# Mutating a minibinder against a plant leucine-rich repeat kinase

The target is a leucine-rich repeat protein kinase family protein from Abeliophyllum distichum, possibly a single domain: MEPQDWYRPLADVYSYGIVLMEILTRKKPTDDMFVGELTIRRWVFESFPDSIMDIVNVDVPRGEEENINARESCLKLLLGLALECTVDLPEERLDMEEVVVRLKKIKIEFLS

The starting minibinder has 79 residues: DPFDLPEVSADLERDDNGDPEITFELTSGDDVIILKFRADKNGEVSLIYVESNVDDKIVKKQIKKYLKHAEMAMIFFGN

Folding the sequences together gives this model.
Amino acid sequence: MEPQDWYRPLADVYSYGIVLMEILTRKKPTDDMFVGELTIRRWVFESFPDSIMDIVNVDVPRGEEENINARESCLKLLLGLALECTVDLPEERLDMEEVVVRLKKIKIEFLS
Amino acid sequence: DPFDLPEVSADLERDDNGDPEITFELTSGDDVIILKFRADKNGEVSLIYVESNVDDKIVKKQIKKYLKHAEMAMIFFGN
């Protein structure tokens, strides 16, 4: 019980990071494209930060013209956050409270 | 708990009213839990669908975890 208790918040962060990647790319971790050593996390990692527009497939709210650069910056911040949630070493991951703060900050910056 | 490290499929869509819905399919071997959450216009997230082939105690634990995940997704993708 003890090991499970102190690992549980960090395991939740990892699973949220994978969920965020799935939302942003619309790919399931079981997609046929993920073969061998290629996983959804690896695919995101290898595209980040300069090639993220090759992998994102999500509608964000608001605007078209005036938000093009804001949209790309927001998606980069969201994918970067997902990568920070899914680092291999649990002690190097954000905790859930930090992830919530980051999500709110990204939303405010996008809407401002 | 067989769902400590499940395979997770997440899909976010909008319903006919434009309200966001997120579906989680959790699998571990032959065990499956499907949860769907919806955010209303006030930003309140609620569970609207459950399907599983495992014990209710396990399902309730996963509902708590994935409700939090849904709420966090709705911070950005909500109404």

The site is mostly helical. The binder's strands meet target Val19, Glu22, Ile23 and Lys28, while its helix runs from target Asp12 and Tyr16 to a hydrophobic patch around target Leu24, Leu78 and Ile106. All structures and outcomes here are computed, not measured, and may be mistaken.

Below, residues belong to the binder unless marked as the target's.

## E7Y + I75V

Predicted binding is reduced relative to the start. Tyr7 settles against target Thr30, but the shorter Val75 no longer reaches target Val100. That lost packing may outweigh the gain.

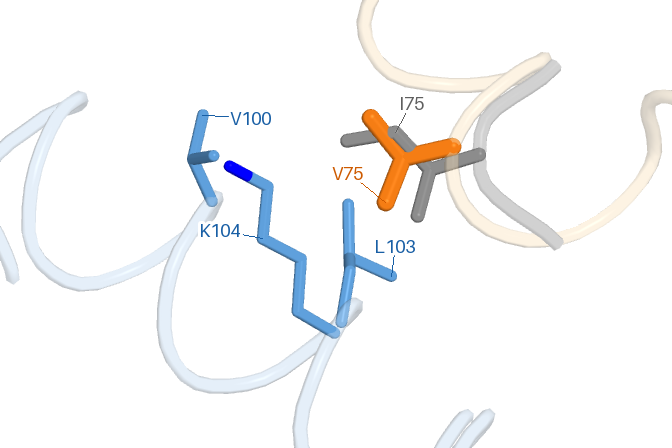
I75V beside target Val100, Leu103 and Lys104, with the old side chain gray, the new one orange and target residues blue. Each close-up shows one of several predicted models, with close polar atoms joined by dashes; a bond that most other predictions lack is treated as absent in the text.

## K68Y + A73Y

This pair underperforms the start in silico. Both original residues only graze the target, whereas Tyr68 meets target Met96 and Tyr73 contacts target Tyr16, Val19, Leu20 and Ile23. However, His69 loses its hydrogen bond to target Ser15, so the added bulk may disturb neighboring contacts.

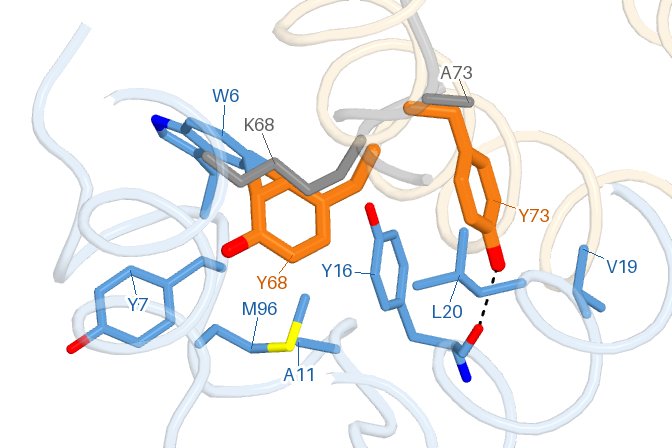
A73Y and K68Y with target Tyr16, Val19, Leu20 and Met96.

## D11S + L12Q + F77Y

Predicted binding is greatly reduced, and no reliable pose emerges. The mutations remove Asp11's salt bridge to target Arg26 and add polarity where Leu12 and Phe77 cover target Ile23. Any of them could be responsible.

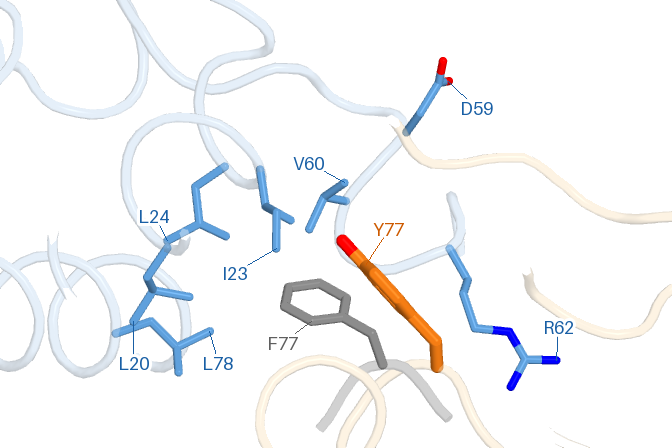
F77Y among target Leu20, Ile23, Leu24 and Leu78.

## F24K + F77A

This variant heavily underperforms in silico and cannot be placed confidently. A charge replaces the ring against target Val19, and alanine removes the ring against target Ile23, Leu24 and Val58. Lost hydrophobic burial is the likely cost.

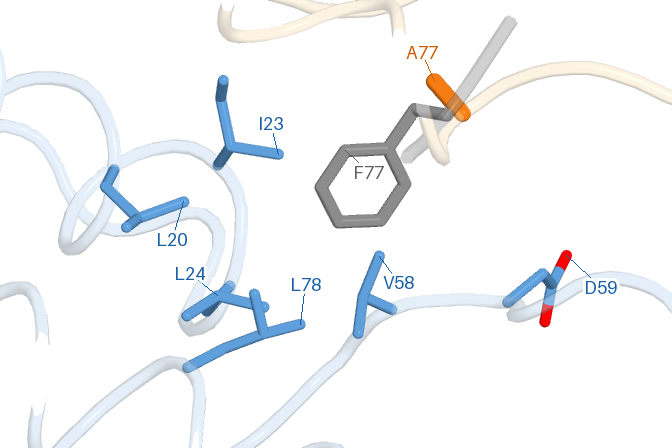
F77A laid onto the earlier design's pose, near target Ile23, Leu24 and Val58.

## D4S + K68R

Predicted binding is improved, making this the best design so far. Lys68 only brushes the target, while Arg68 rests on target Met96 and forms a salt bridge with target Glu97. Position 4 has no stable contact either way, so arginine is the likelier contributor, though it isn't tested alone.

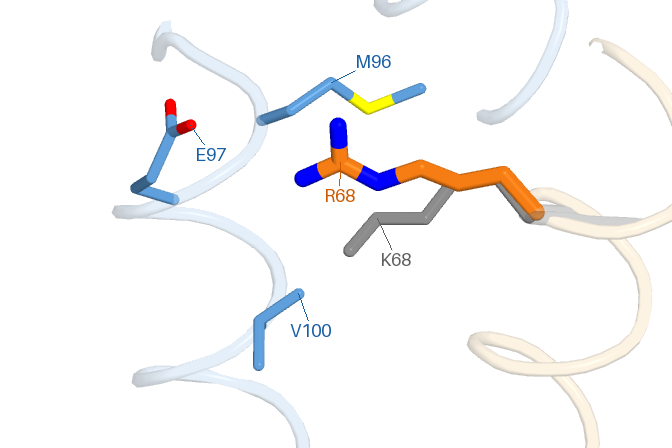
K68R with target Met96, Glu97 and Val100.

## E7I + F76I

The pair outperforms the best design so far in silico and is carried forward. Position 7 moves from target Thr30 to target Pro29, a reasonable nonpolar partner for isoleucine. Ile76 keeps target Leu78 and Ile106, trading the ring's wider reach for target Leu103 and Leu111. Either mutation could supply the gain.

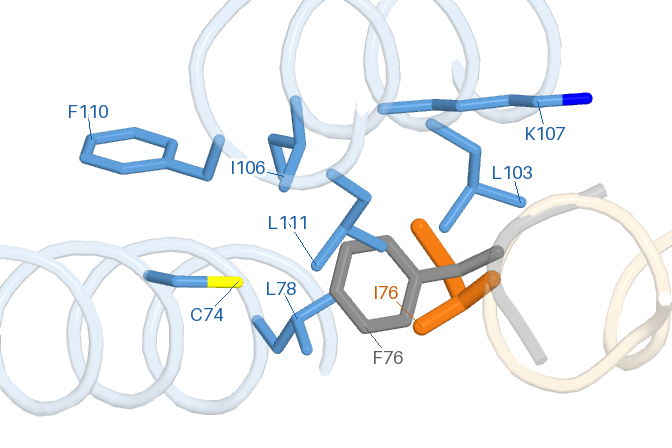
F76I among target Leu78, Leu103, Ile106 and Leu111.

## V8A + H69L

Here predicted binding is reduced. Position 8 stays peripheral, but Leu69 gives up histidine's hydrogen bonds to target Ser15 and Tyr16, and Lys65 loses its salt bridge to target Asp12. Leucine seems to offer no extra packing in return.

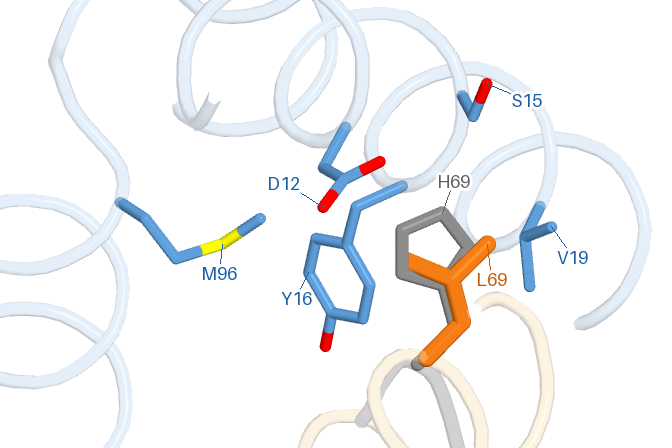
H69L beside target Asp12, Ser15 and Tyr16.

## D11T + F24L + R68H

This combination underperforms in silico. His68 retains target Met96 but not the salt bridge to target Glu97. Leu24 still meets target Val19, although Ile22 slips off target Ile23, and Thr11 loses only a marginal contact. The cost may be shared.

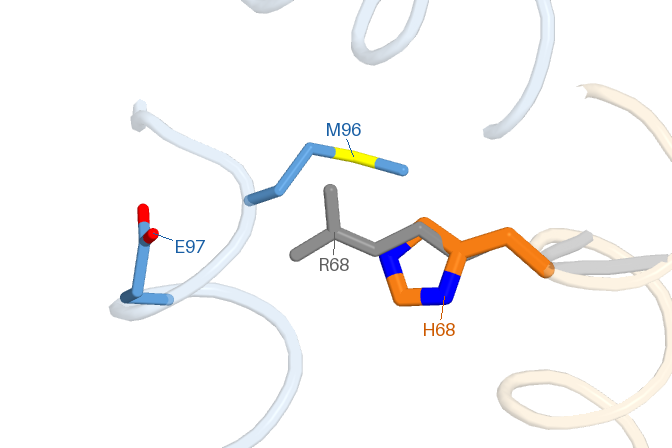
R68H with target Met96 and Glu97.

## S9A + K65N + F77K

Predicted binding is sharply reduced, with no dependable pose. Lys77 puts a charge at the position facing target Ile23 and Leu24, which is probably costly. Losing Lys65's pairing with target Asp12, or changing Ser9 beside target Lys28, may add to it.

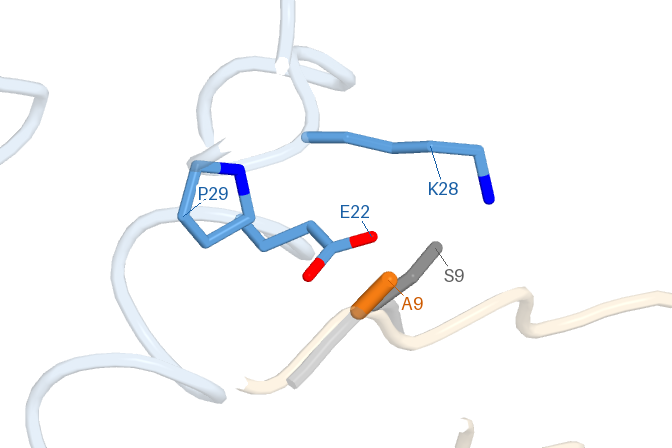
S9A near target Glu22, Lys28 and Pro29.

## A10N + H69F

In silico, the variant underperforms. Asn10 gains a hydrogen bond to target Glu22 but loses alanine's contact with target Val19. Phe69 exchanges histidine's hydrogen bonds for a contact with target Met96. The contacts don't reveal which trade hurts.

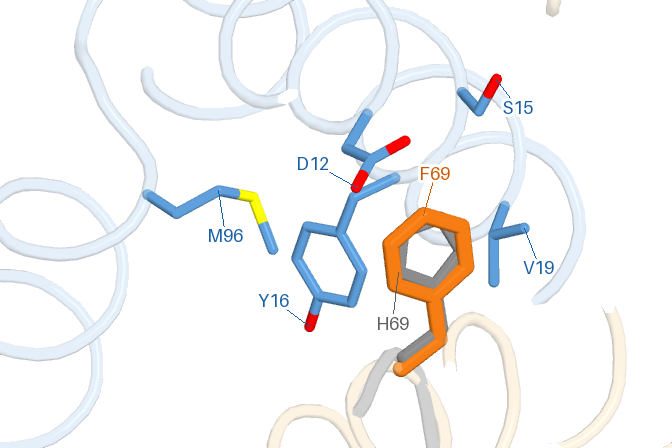
H69F with target Asp12, Ser15, Tyr16 and Met96.

## H69F + A73T + I76F

Predicted binding is improved, and all three mutations are kept. Phe69 now spans target Asp12, Ser15, Tyr16, Val19 and Met96. Where alanine hardly reaches, Thr73 hydrogen-bonds to target Tyr16 and touches target Ile23. Phe76 recovers target Val60, Pro61, Cys74 and Phe110. Since H69F also appears in the previous variant, its companions seem to matter.

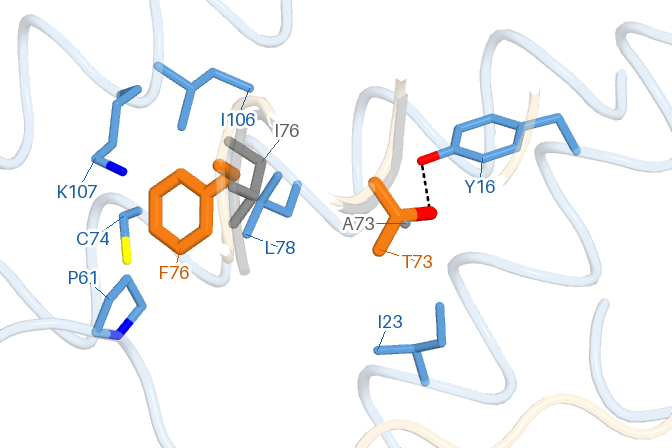
I76F and A73T with target Tyr16, Ile23, Pro61 and Cys74.

## I75V + F76R

Against the new best design so far, predicted binding is greatly reduced. Arg76 loses the ring's contacts and sits near the like-charged target Lys104. The binder shifts and Val75 disengages, suggesting that this greasy patch tolerates a positive charge poorly.

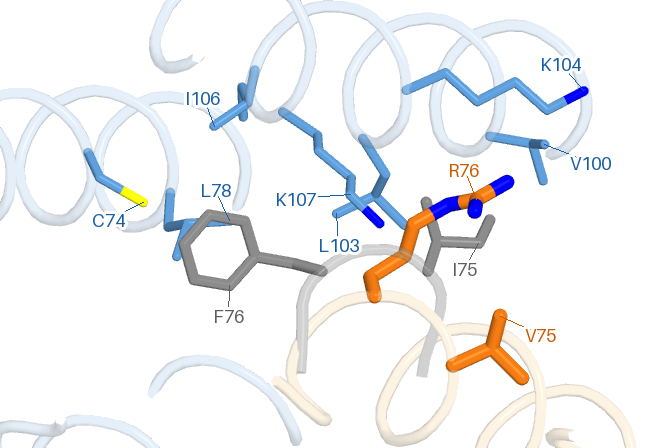
F76R and I75V near target Leu78, Leu103 and Lys104.

## K65L + F69G

These mutations underperform in silico. Leu65 meets target Pro9 instead of pairing with target Asp12, and glycine gives up Phe69's broad packing. The binder moves, bringing its strands against the target's N-terminal end, perhaps because the helix is less well anchored.

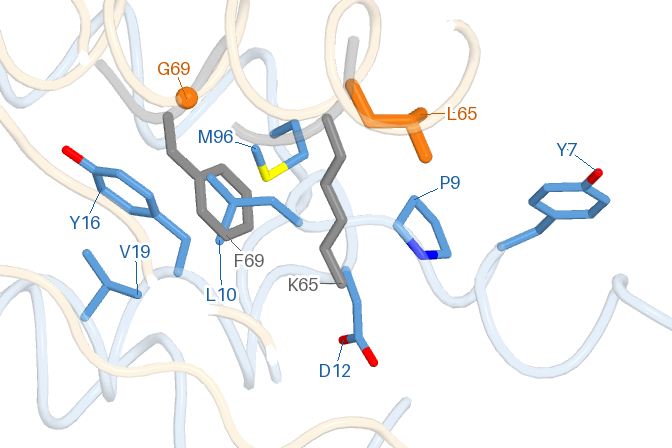
F69G and K65L with target Pro9, Leu10, Asp12 and Tyr16.

## R68K + F76I

Predicted binding is essentially unchanged, so Arg68 and Phe76 stay. Lys68 loses arginine's packing against target Trp6 and Met96, while Ile76 again reaches target Leu103 and Leu111. The contacts don't readily explain the tie, but isoleucine looks like a workable alternative at 76.

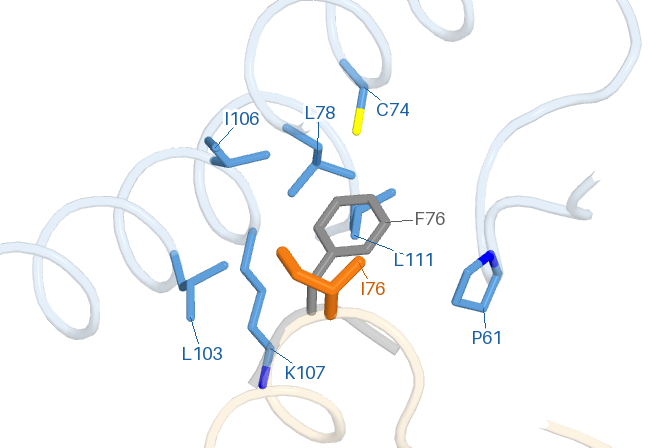
F76I beside target Leu78, Leu103, Ile106 and Leu111.

## I7F + R68I + F76L

This variant has reduced predicted binding. Phe7 leaves target Thr30, and Ile68 loses target Trp6 and only skims target Met96. Leu76 meets the same residues as Ile76 in the previous variant, so the cost may lie at 7 or 68, or in leucine's shape.

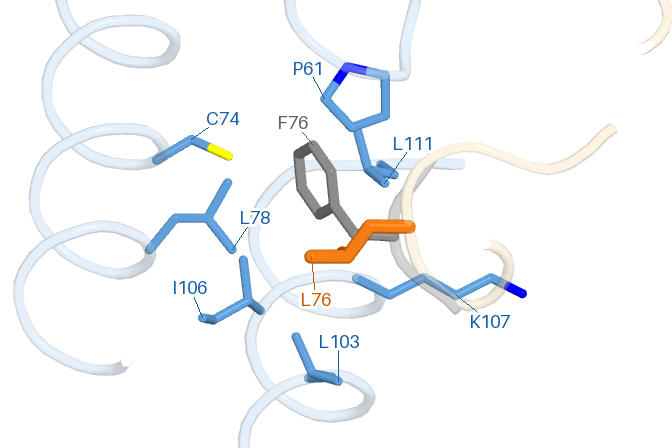
F76L among target Leu78, Leu103, Ile106 and Leu111.

## F69W + F76Y + F77L

The trio underperforms by a wide margin in silico. Trp69 keeps Phe69's partners, but the pose changes: Tyr76 merely grazes target Leu111, and Leu77 has no lasting contact. Even conservative mutations at 76 and 77, made together, appear able to unseat this end of the helix.

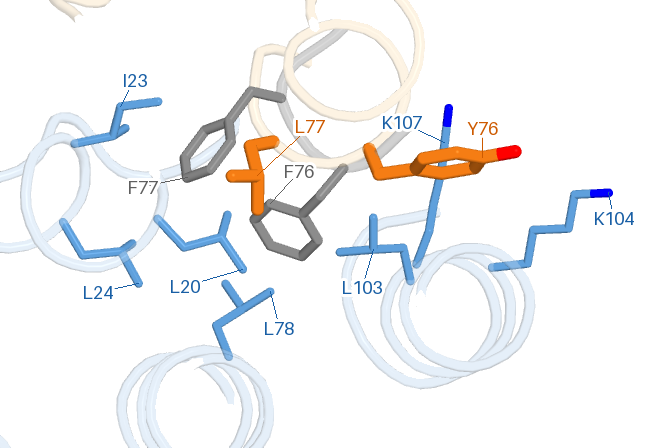
F76Y and F77L with target Ile23, Leu24, Leu78 and Leu103.

## R14H + F69A + F77Y

Predicted binding is strongly reduced. Ala69 retains only target Tyr16, and Tyr77 loses target Leu24 and Val58, possibly because its hydroxyl suits that nonpolar surface poorly. His14 gives up just a glancing contact with target Pro61, so the helix mutations are the likelier causes.

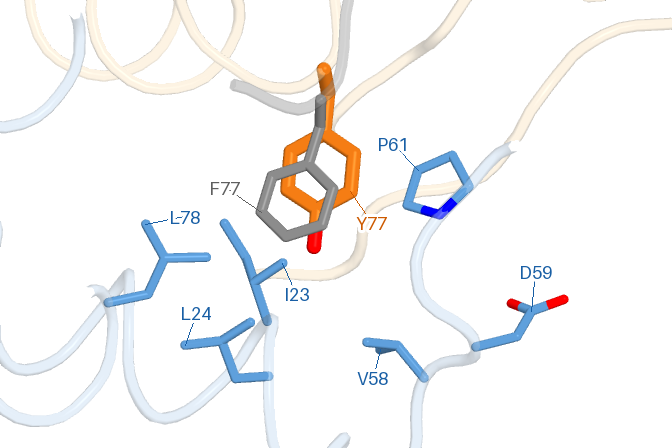
F77Y beside target Ile23, Leu24, Val58 and Pro61.

## The final design and what the target wants

The overall best carries D4S + E7I + K68R + H69F + A73T. It far outperforms the start in silico and has a confidently predicted interface.

Final sequence: DPFSLPIVSADLERDDNGDPEITFELTSGDDVIILKFRADKNGEVSLIYVESNVDDKIVKKQIKKYLRFAEMTMIFFGN

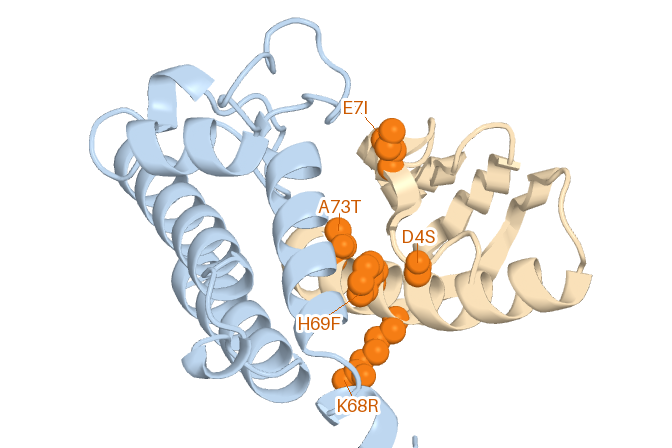
The final complex, with the target pale blue, the binder pale orange and side chains that differ from the start as orange spheres.

The predictions favor a hydrophobic helix face. Phe77 covers target Ile23, Leu24 and Val58, and every variant replacing it fares far worse, though always alongside other mutations. Position 76 suits phenylalanine or isoleucine against target Leu78 and Ile106, with Met72 and Ile75 covering target Val100 and Leu103.

Around target Tyr16, the favored combination is an aromatic Phe69 and a small, hydrogen-bonding Thr73. Long, positive side chains suit the edge: Lys65 pairs with target Asp12, and arginine or lysine sits at 68. On the strands, nonpolar Ala10, Leu12, Ile22 and Phe24 cover target Val19 and Ile23.

The same predictions argue against charges or hydroxyls at 76 and 77, tiny residues at 69, tyrosine at 73 and valine at 75. Because the mutations come in groups, each of these preferences is an inference.